# Side-chain substitutions in a minibinder against a deazaflavin-dependent nitroreductase

The surface covered by this binder ran from a helical stretch near the target's N terminus, where acidic and hydrophobic side chains mingle, across loops bearing aromatic and basic residues. The target was a deazaflavin-dependent nitroreductase family protein from Mycobacteriales, and the binder had 84 residues in three helices. All structures and outcomes here were computed rather than measured.

Target sequence: MTDIDPDFDKSELVADTAALDDFNRNVVAEFRANGGKVGGPFEGGTLLLLHTTGAKSGQPRLSPLAYLDVDGKILIVGSYAGAPKDPAWVHNLRANPKARIEVGTDAYDVTARELPADERDATYPKIVERAPVFAEYQAKTTRAIPLFELVRA

Starting binder: SFEDYVDELEDLVEELETLSETKEAIADRLEVFIEQAGNLYEAAVDASGLEGNARARERLKEWLEEQMKRVVERAKRIIAAYNQ

Predicted complex (target, then binder):
């Protein structure tokens, strides 16, 4: 006998996801309170907050993301730690490249430009030079990990 | 591994979306969860070549994997309920 109750499992899903919701909210609050700096696991890194429009839902999304400054460009990397699929924000930006970022104490609108293949291939070694872990991510997957430049609107 | 949980959970989201429009809120919550977990994981791991708290990064990775595992198991139960 299987005692499956979708109303119970729905309520438990809310509970199962709450800790991550709280963690993410605290990261955003710390970012905003401390000039774009967040400690602990993010210490020493560079973060921005990316505001996108969900590709499917149309709802606002807010994500802390690592970024790199390469040749004066703000780049974000769709590595998803080497997973075989692109992260949600890649799909969101492809569907609507108009976004907003918070970086340091600044907040402004951007257009997300996905680097074409030749530029992506020329740029990725520079990213690896700054953060060798990105070579490991590319080796884990057959997809070409997309790069996006965030261009101030 | 974290990337395996991501792949599995995204497949479960797709399955939920095909079951019925009434499952849209569940699928949306899972998509938000995956996005949040992945972004935090990448933010901590992608900065790993920099000075920082390597122990805190490892603890966050382990914690995120545990959250992903729990949510995968829950999503499977929800899908099973709708397939009965």
């Amino acid at each position: 006998m299987t005692d499956i109750d979708p109303d119970f499992d729905k309520s438990e899903l809310v509970a199962d996801t709450a800790a991550l919701d709280d963690f993410n909210r605290n990261v955003v609050a710390e970012f905003r309170a401390n000039g774009g700096k967040v400690g602990g696991p993010f210490e020493g890194g560079t973060l921005l907050l990316l505001h996108t429009t969900g590709a499917k839902s149309g709802q606002p999304r807010l994500s802390p993301l690592a970024y790199l400054d390469v040749d004066g460009k703000i780049l974000i990397v769709g590595s998803y730690a080497g997973a075989p699929k692109d992260p949600a924000w890649v799909h969101n930006l492809r569907a609507n490249p108009k976004a907003r970022i918070e970086v340091g104490t600044d907040a402004y609108d951007v257009t997300a430009r996905e680097l074409p293949a030749d530029e992506r291939d020329a740029t990725y070694p520079k990213i690896v030079e700054r953060a060798p872990v990105f070579a490991e991510y590319q080796a884990k997957t057959t997809r070409a990990i997309p790069l996006f430049e965030l261009v101030r609107a | 591994s974290f990337e395996d949980y991501v792949d599995e959970l995204e497949d479960l989201v797709e399955e939920l979306e095909t079951l019925s429009e009434t499952k849209e809120a569940i699928a949306d919550r899972l998509e938000v969860f995956i996005e949040q977990a992945g972004n935090l994981y990448e933010a901590a791991v992608d900065a790993s070549g920099l000075e920082g708290n390597a122990r805190a990064r490892e603890r966050l990775k382990e914690w995120l994997e545990e959250q992903m595992k729990r949510v995968v198991e829950r999503a499977k139960r929800i899908i099973a309920a709708y397939n009965q």

Each candidate was made from, and compared with, the best design so far. Substitutions always refer to the binder.

## E17D

Binder E17, on helix 1, formed a salt bridge with target K56. The E17D variant was predicted to be about as able to bind as the start. The shorter aspartate made no lasting contact, suggesting that the bridge was dispensable.

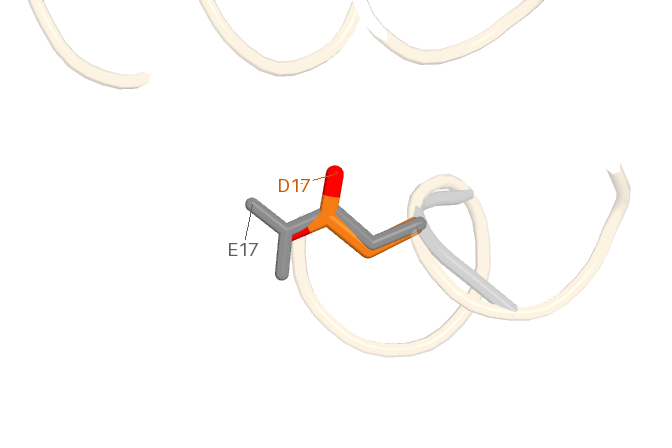
E17D, old side chain gray and new orange, with no target residue (blue in other close-ups) near enough to draw. Dashes in these pictures mark polar contacts in a single prediction; only those that persist from model to model count as bonds in the text.

## E35N and A81R

On helix 2, E35 met target R61, S63 and A88; on helix 3, A81 touched target I4. Computed binding for E35N with A81R was essentially unaltered. N35 kept only target A88, while R81 paired with target D9, possibly offsetting the lost polar contacts.

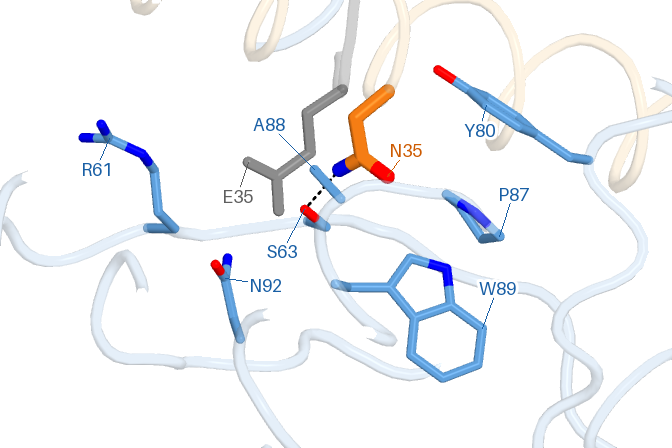
E35N among target R61, S63 and A88.

## L60Y and A81F

L60, on helix 3, lay against target F23, P41 and F42, and binder A81 against target I4. Following L60Y and A81F, the modelled binder bound about as strongly as before. Y60 lost target F42 and F81 added target P6; both sites apparently accepted a ring.

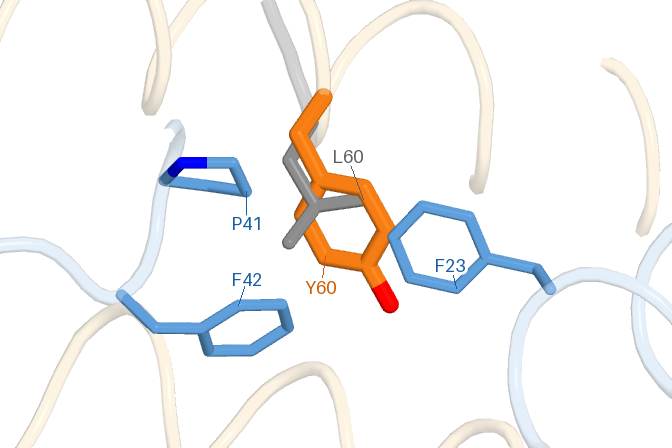
L60Y beside target F23, P41 and F42.

## A81L

This substitution enlarged only the alanine facing target I4. A81L was expected to leave the binder holding about as tightly. Leucine also reached target D9, but extra packing here seemed to matter little.

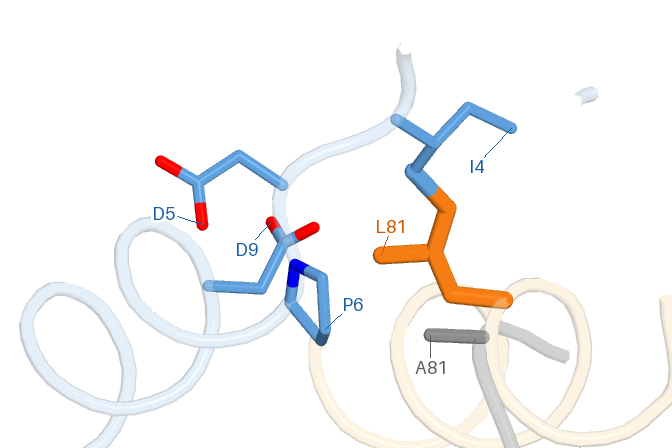
A81L near target I4, P6 and D9.

## R29E and A80E

R29, on helix 2, touched target L13 and V14, hydrogen-bonded to T17 and paired with D21; binder A80 had no regular partner. On this prediction, R29E with A80E made little difference. E29 only grazed target L13 and V14, and E80 stayed free, so the arginine's network appeared expendable.

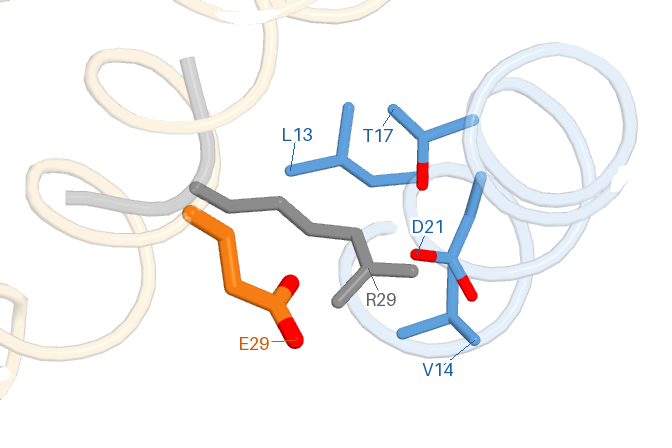
R29E with target L13, V14, T17 and D21.

## A47F and Q67L

A47, late in helix 2, just reached target G45, while Q67 on helix 3 skimmed target D16 and A19. The A47F and Q67L variant was predicted to bind better, and it replaced the start as the best design so far.

F47 settled against target F42, G45, T46, L47 and A66, and L67 against target D16 and L20. Burying more nonpolar surface probably helped, though neither substitution was tested alone.

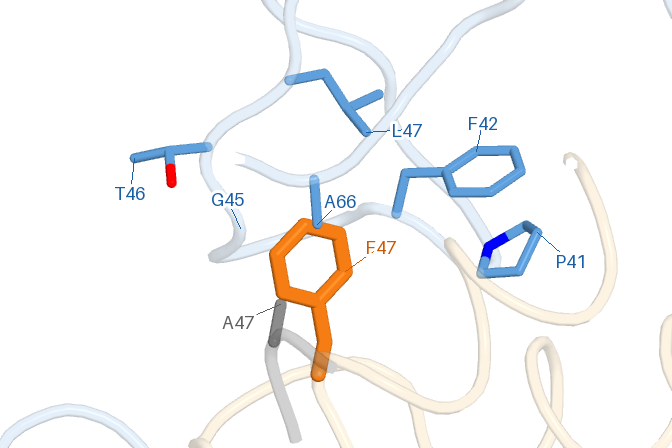
A47F among target F42, G45, T46, L47 and A66.

## D7Y

D7, on helix 1, now formed a salt bridge with target K85. For D7Y, computed binding was much the same. Tyrosine rested on target P84 and K85, perhaps trading charge attraction for comparable packing.

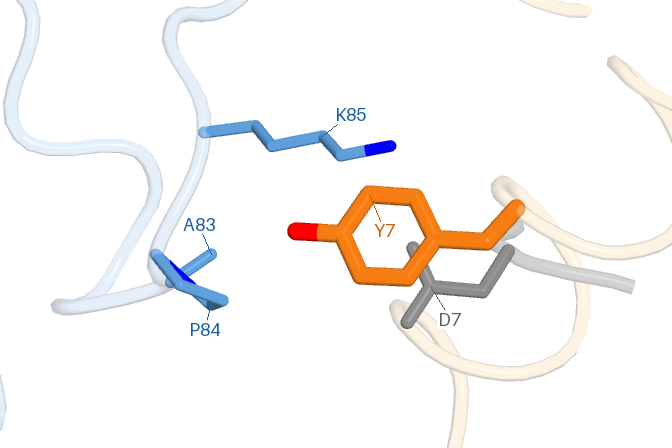
D7Y beside target A83, P84 and K85.

## V32A and L60D

V32, on helix 2, brushed target R61, and binder L60 sat against target F23, P41 and F42. After V32A and L60D, predicted binding was weaker. A32 still brushed target R61, while D60 lost target F42. The tolerated tyrosine had lost that contact too, so a carboxylate in hydrophobic surroundings was the likelier cause, although V32A may have contributed.

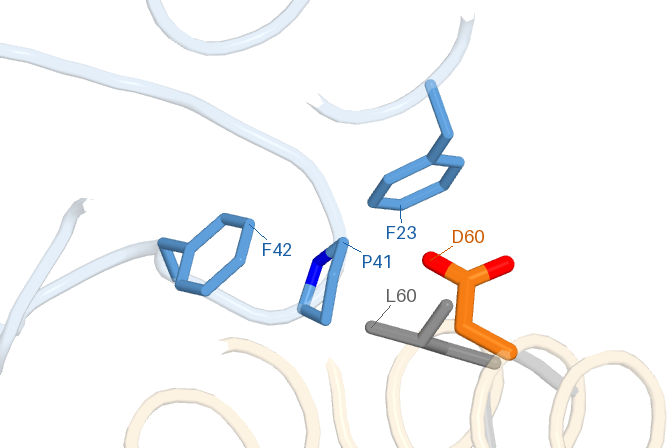
L60D beside target F23, P41 and F42.

## E42W and L67R

E42, on helix 2, hydrogen-bonded to target W89 and the Y80 backbone; binder L67 touched target D16 and L20. In the model, E42W and L67R left binding about as tight. W42 leaned on target Y80 and A81, and R67 paired with target D16, plausibly exchanging interactions of similar worth.

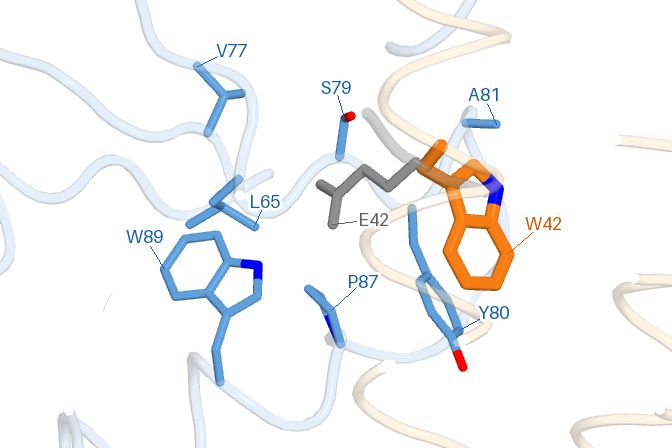
E42W among target Y80, A81 and W89.

## D7E and R74Y

Binder D7 paired with target K85, and R74 on helix 3 with target D9 and E12. D7E with R74Y was predicted to make no real difference. E7 scarcely reached the lysine, while Y74 retained packing against target D9, E12 and L13. These salt bridges seemed optional.

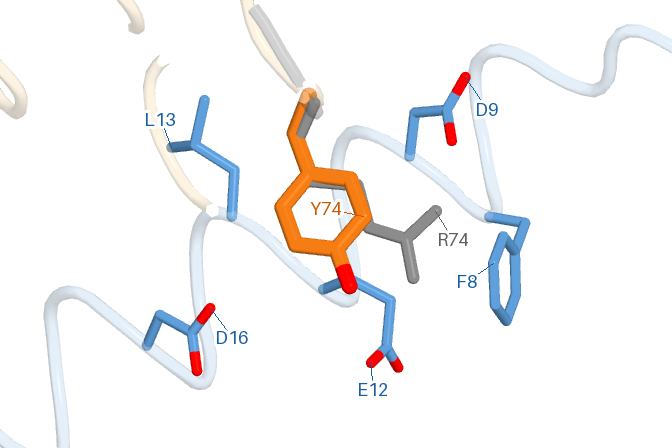
R74Y facing target D9, E12 and L13.

## R29E and F47M

Binder R29 hydrogen-bonded to target V14 and T17, while F47 covered the patch around target L47. The R29E and F47M variant was expected to be about equally able to bind. E29 still bonded to target T17, and M47 kept target F42, G45 and L47, suggesting that nonpolar bulk could serve without a ring.

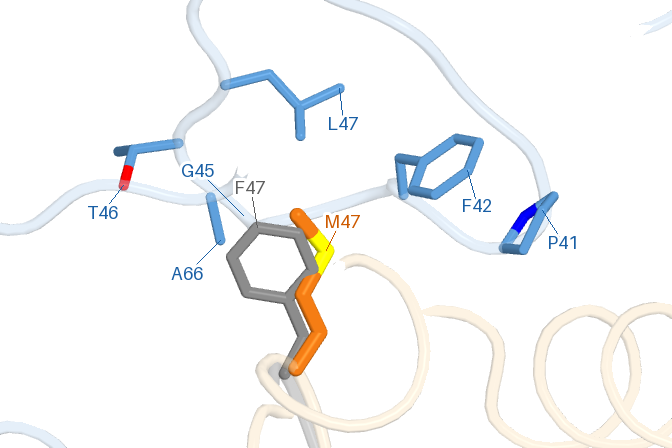
F47M against target F42, G45 and L47.

## T22E and V45S

On helix 2, T22 had no stable target contact, and V45 made a backbone hydrogen bond to target Y137. Computed binding for T22E with V45S was tighter, and both were carried forward.

E22 formed a salt bridge with target K10. S45 kept the backbone bond, and binder D46 added another to the same tyrosine. The new charge pair, a closer fit around the smaller serine, or both could have been responsible.

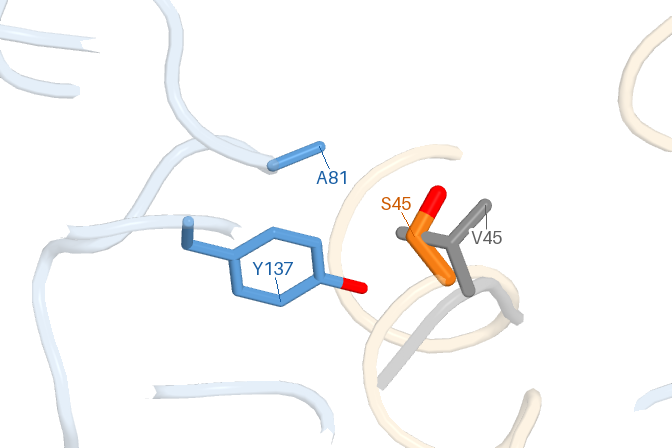
V45S near target A81 and Y137.

## I26D and F33M

On helix 2, I26 lay against target K10 and L13, and F33 against target T17 and L20. Following I26D and F33M, the modelled binder bound far more weakly. D26 paired with target K10 but left L13; M33 touched target T17 and D21 but left L20. The new salt bridge apparently could not replace packing on these leucines, though each substitution's share was unresolved.

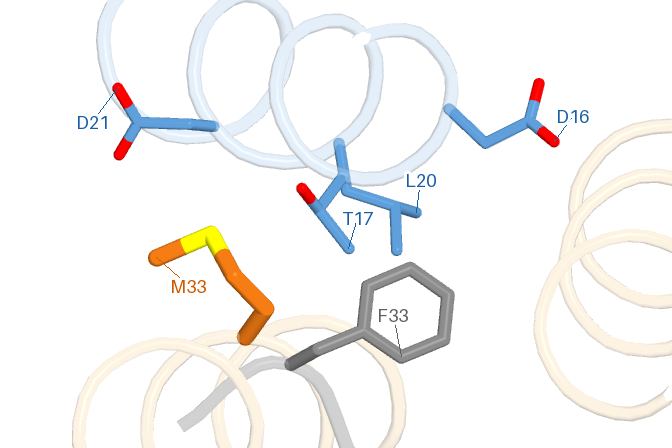
F33M with target T17, L20 and D21.

## A44L and D46P

On helix 2, A44 grazed target F42, while D46 met target A66, F134 and Y137. A44L and D46P were predicted to leave the binder holding less tightly. L44 contacted target P41 and F42, and P46 only target V133. Binder S45 lost its bond to target Y137, and F47 lost target F42. Proline may have distorted the helix, or leucine may have crowded F47.

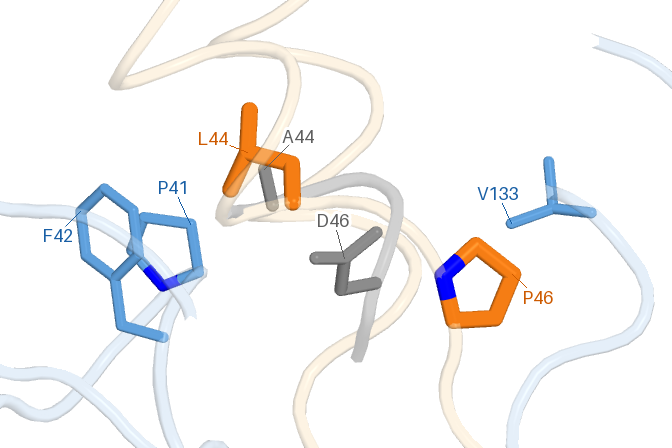
D46P and A44L near target P41, F42 and V133.

## E17K

Binder E17 still paired with target K56. On this prediction, E17K made binding stronger, and it was kept.

K17 had no persistent partner, and binder E31 also lost its bridge to target K56. Elsewhere, binder E42 gained a hydrogen bond to target S79 and contact with P87. Removing the bridge had not helped in E17D, so the charge reversal may have shifted the binder's seating, but the contacts did not clearly explain the gain.

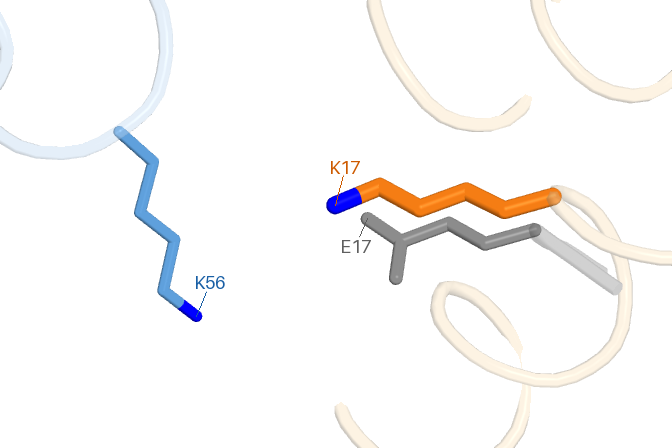
E17K with target K56.

## L67F and A75Y

On helix 3, L67 touched target D16, and A75 just reached target L13. The L67F and A75Y variant was predicted to be less able to bind. F67 spread over target D16, T17, A19 and L20, and Y75 met target L13, but binder E22 and I26 both lost target K10. The added bulk may have pushed the start of helix 2 away.

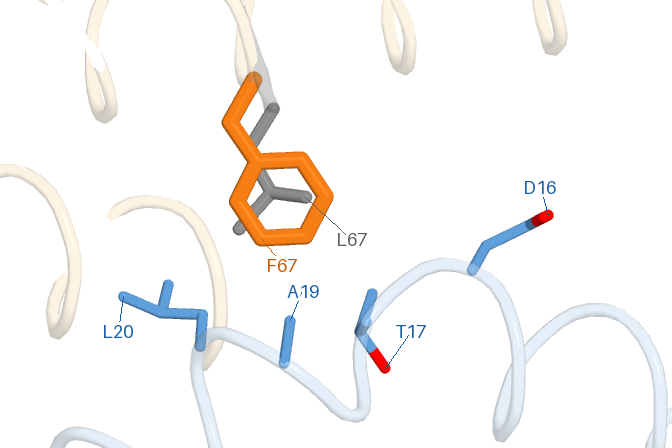
L67F against target D16, T17, A19 and L20.

## E42R and A81E

Binder E42 hydrogen-bonded to target S79, Y80 and W89, and binder A81 touched target P6. Computed binding for E42R with A81E was roughly unchanged. R42 kept packing against target Y80 and P87 without those bonds, and E81 sat near the like-charged target D9. Neither position seemed to demand a particular charge.

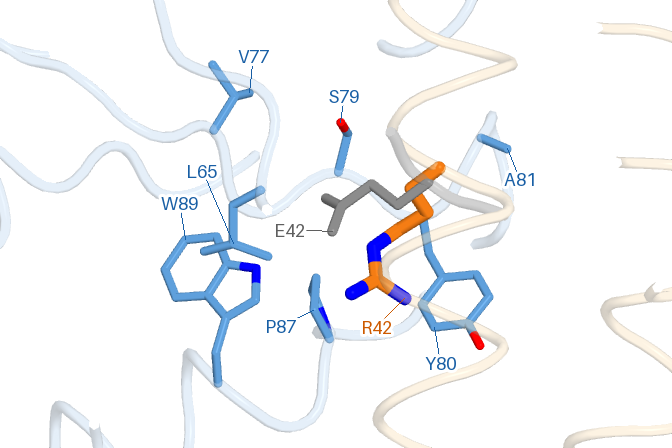
E42R among target S79, Y80, P87 and W89.

## The resulting design and the target's preferences

The best design overall carried E17K, T22E, V45S, A47F and Q67L, and its predicted binding was far better than the start's.

Final binder: SFEDYVDELEDLVEELKTLSEEKEAIADRLEVFIEQAGNLYEAASDFSGLEGNARARERLKEWLEELMKRVVERAKRIIAAYNQ

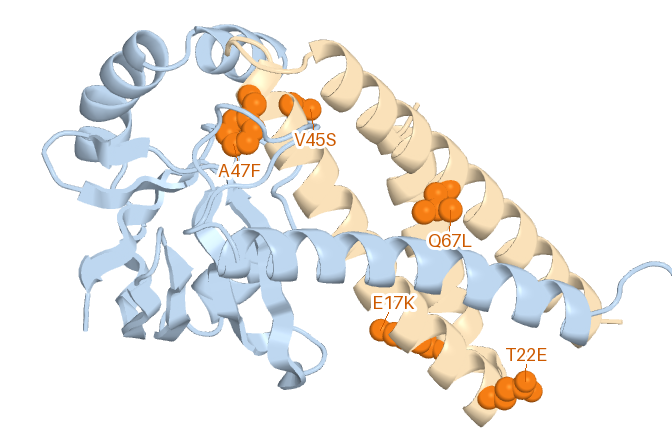
The final complex, target pale blue and binder pale orange, with side chains that differ from the start as orange spheres.

The predictions favored hydrophobic packing in three places: binder I26 and F33 on target L13 and L20, leucine or tyrosine at binder position 60 against target F23 and P41, and phenylalanine or methionine at position 47 beside target F42 and L47. They also favored lysine at binder position 17, and glutamate at 22 together with serine at 45. Position 67 accepted leucine or arginine, while 7, 29, 35, 42, 74 and 81 tolerated changes in charge.

The predictions disfavored aspartate at binder positions 26 and 60, methionine at 33, leucine at 44 with proline at 46, and large rings at both 67 and 75. Each warning came from paired substitutions, so none was established for a single residue.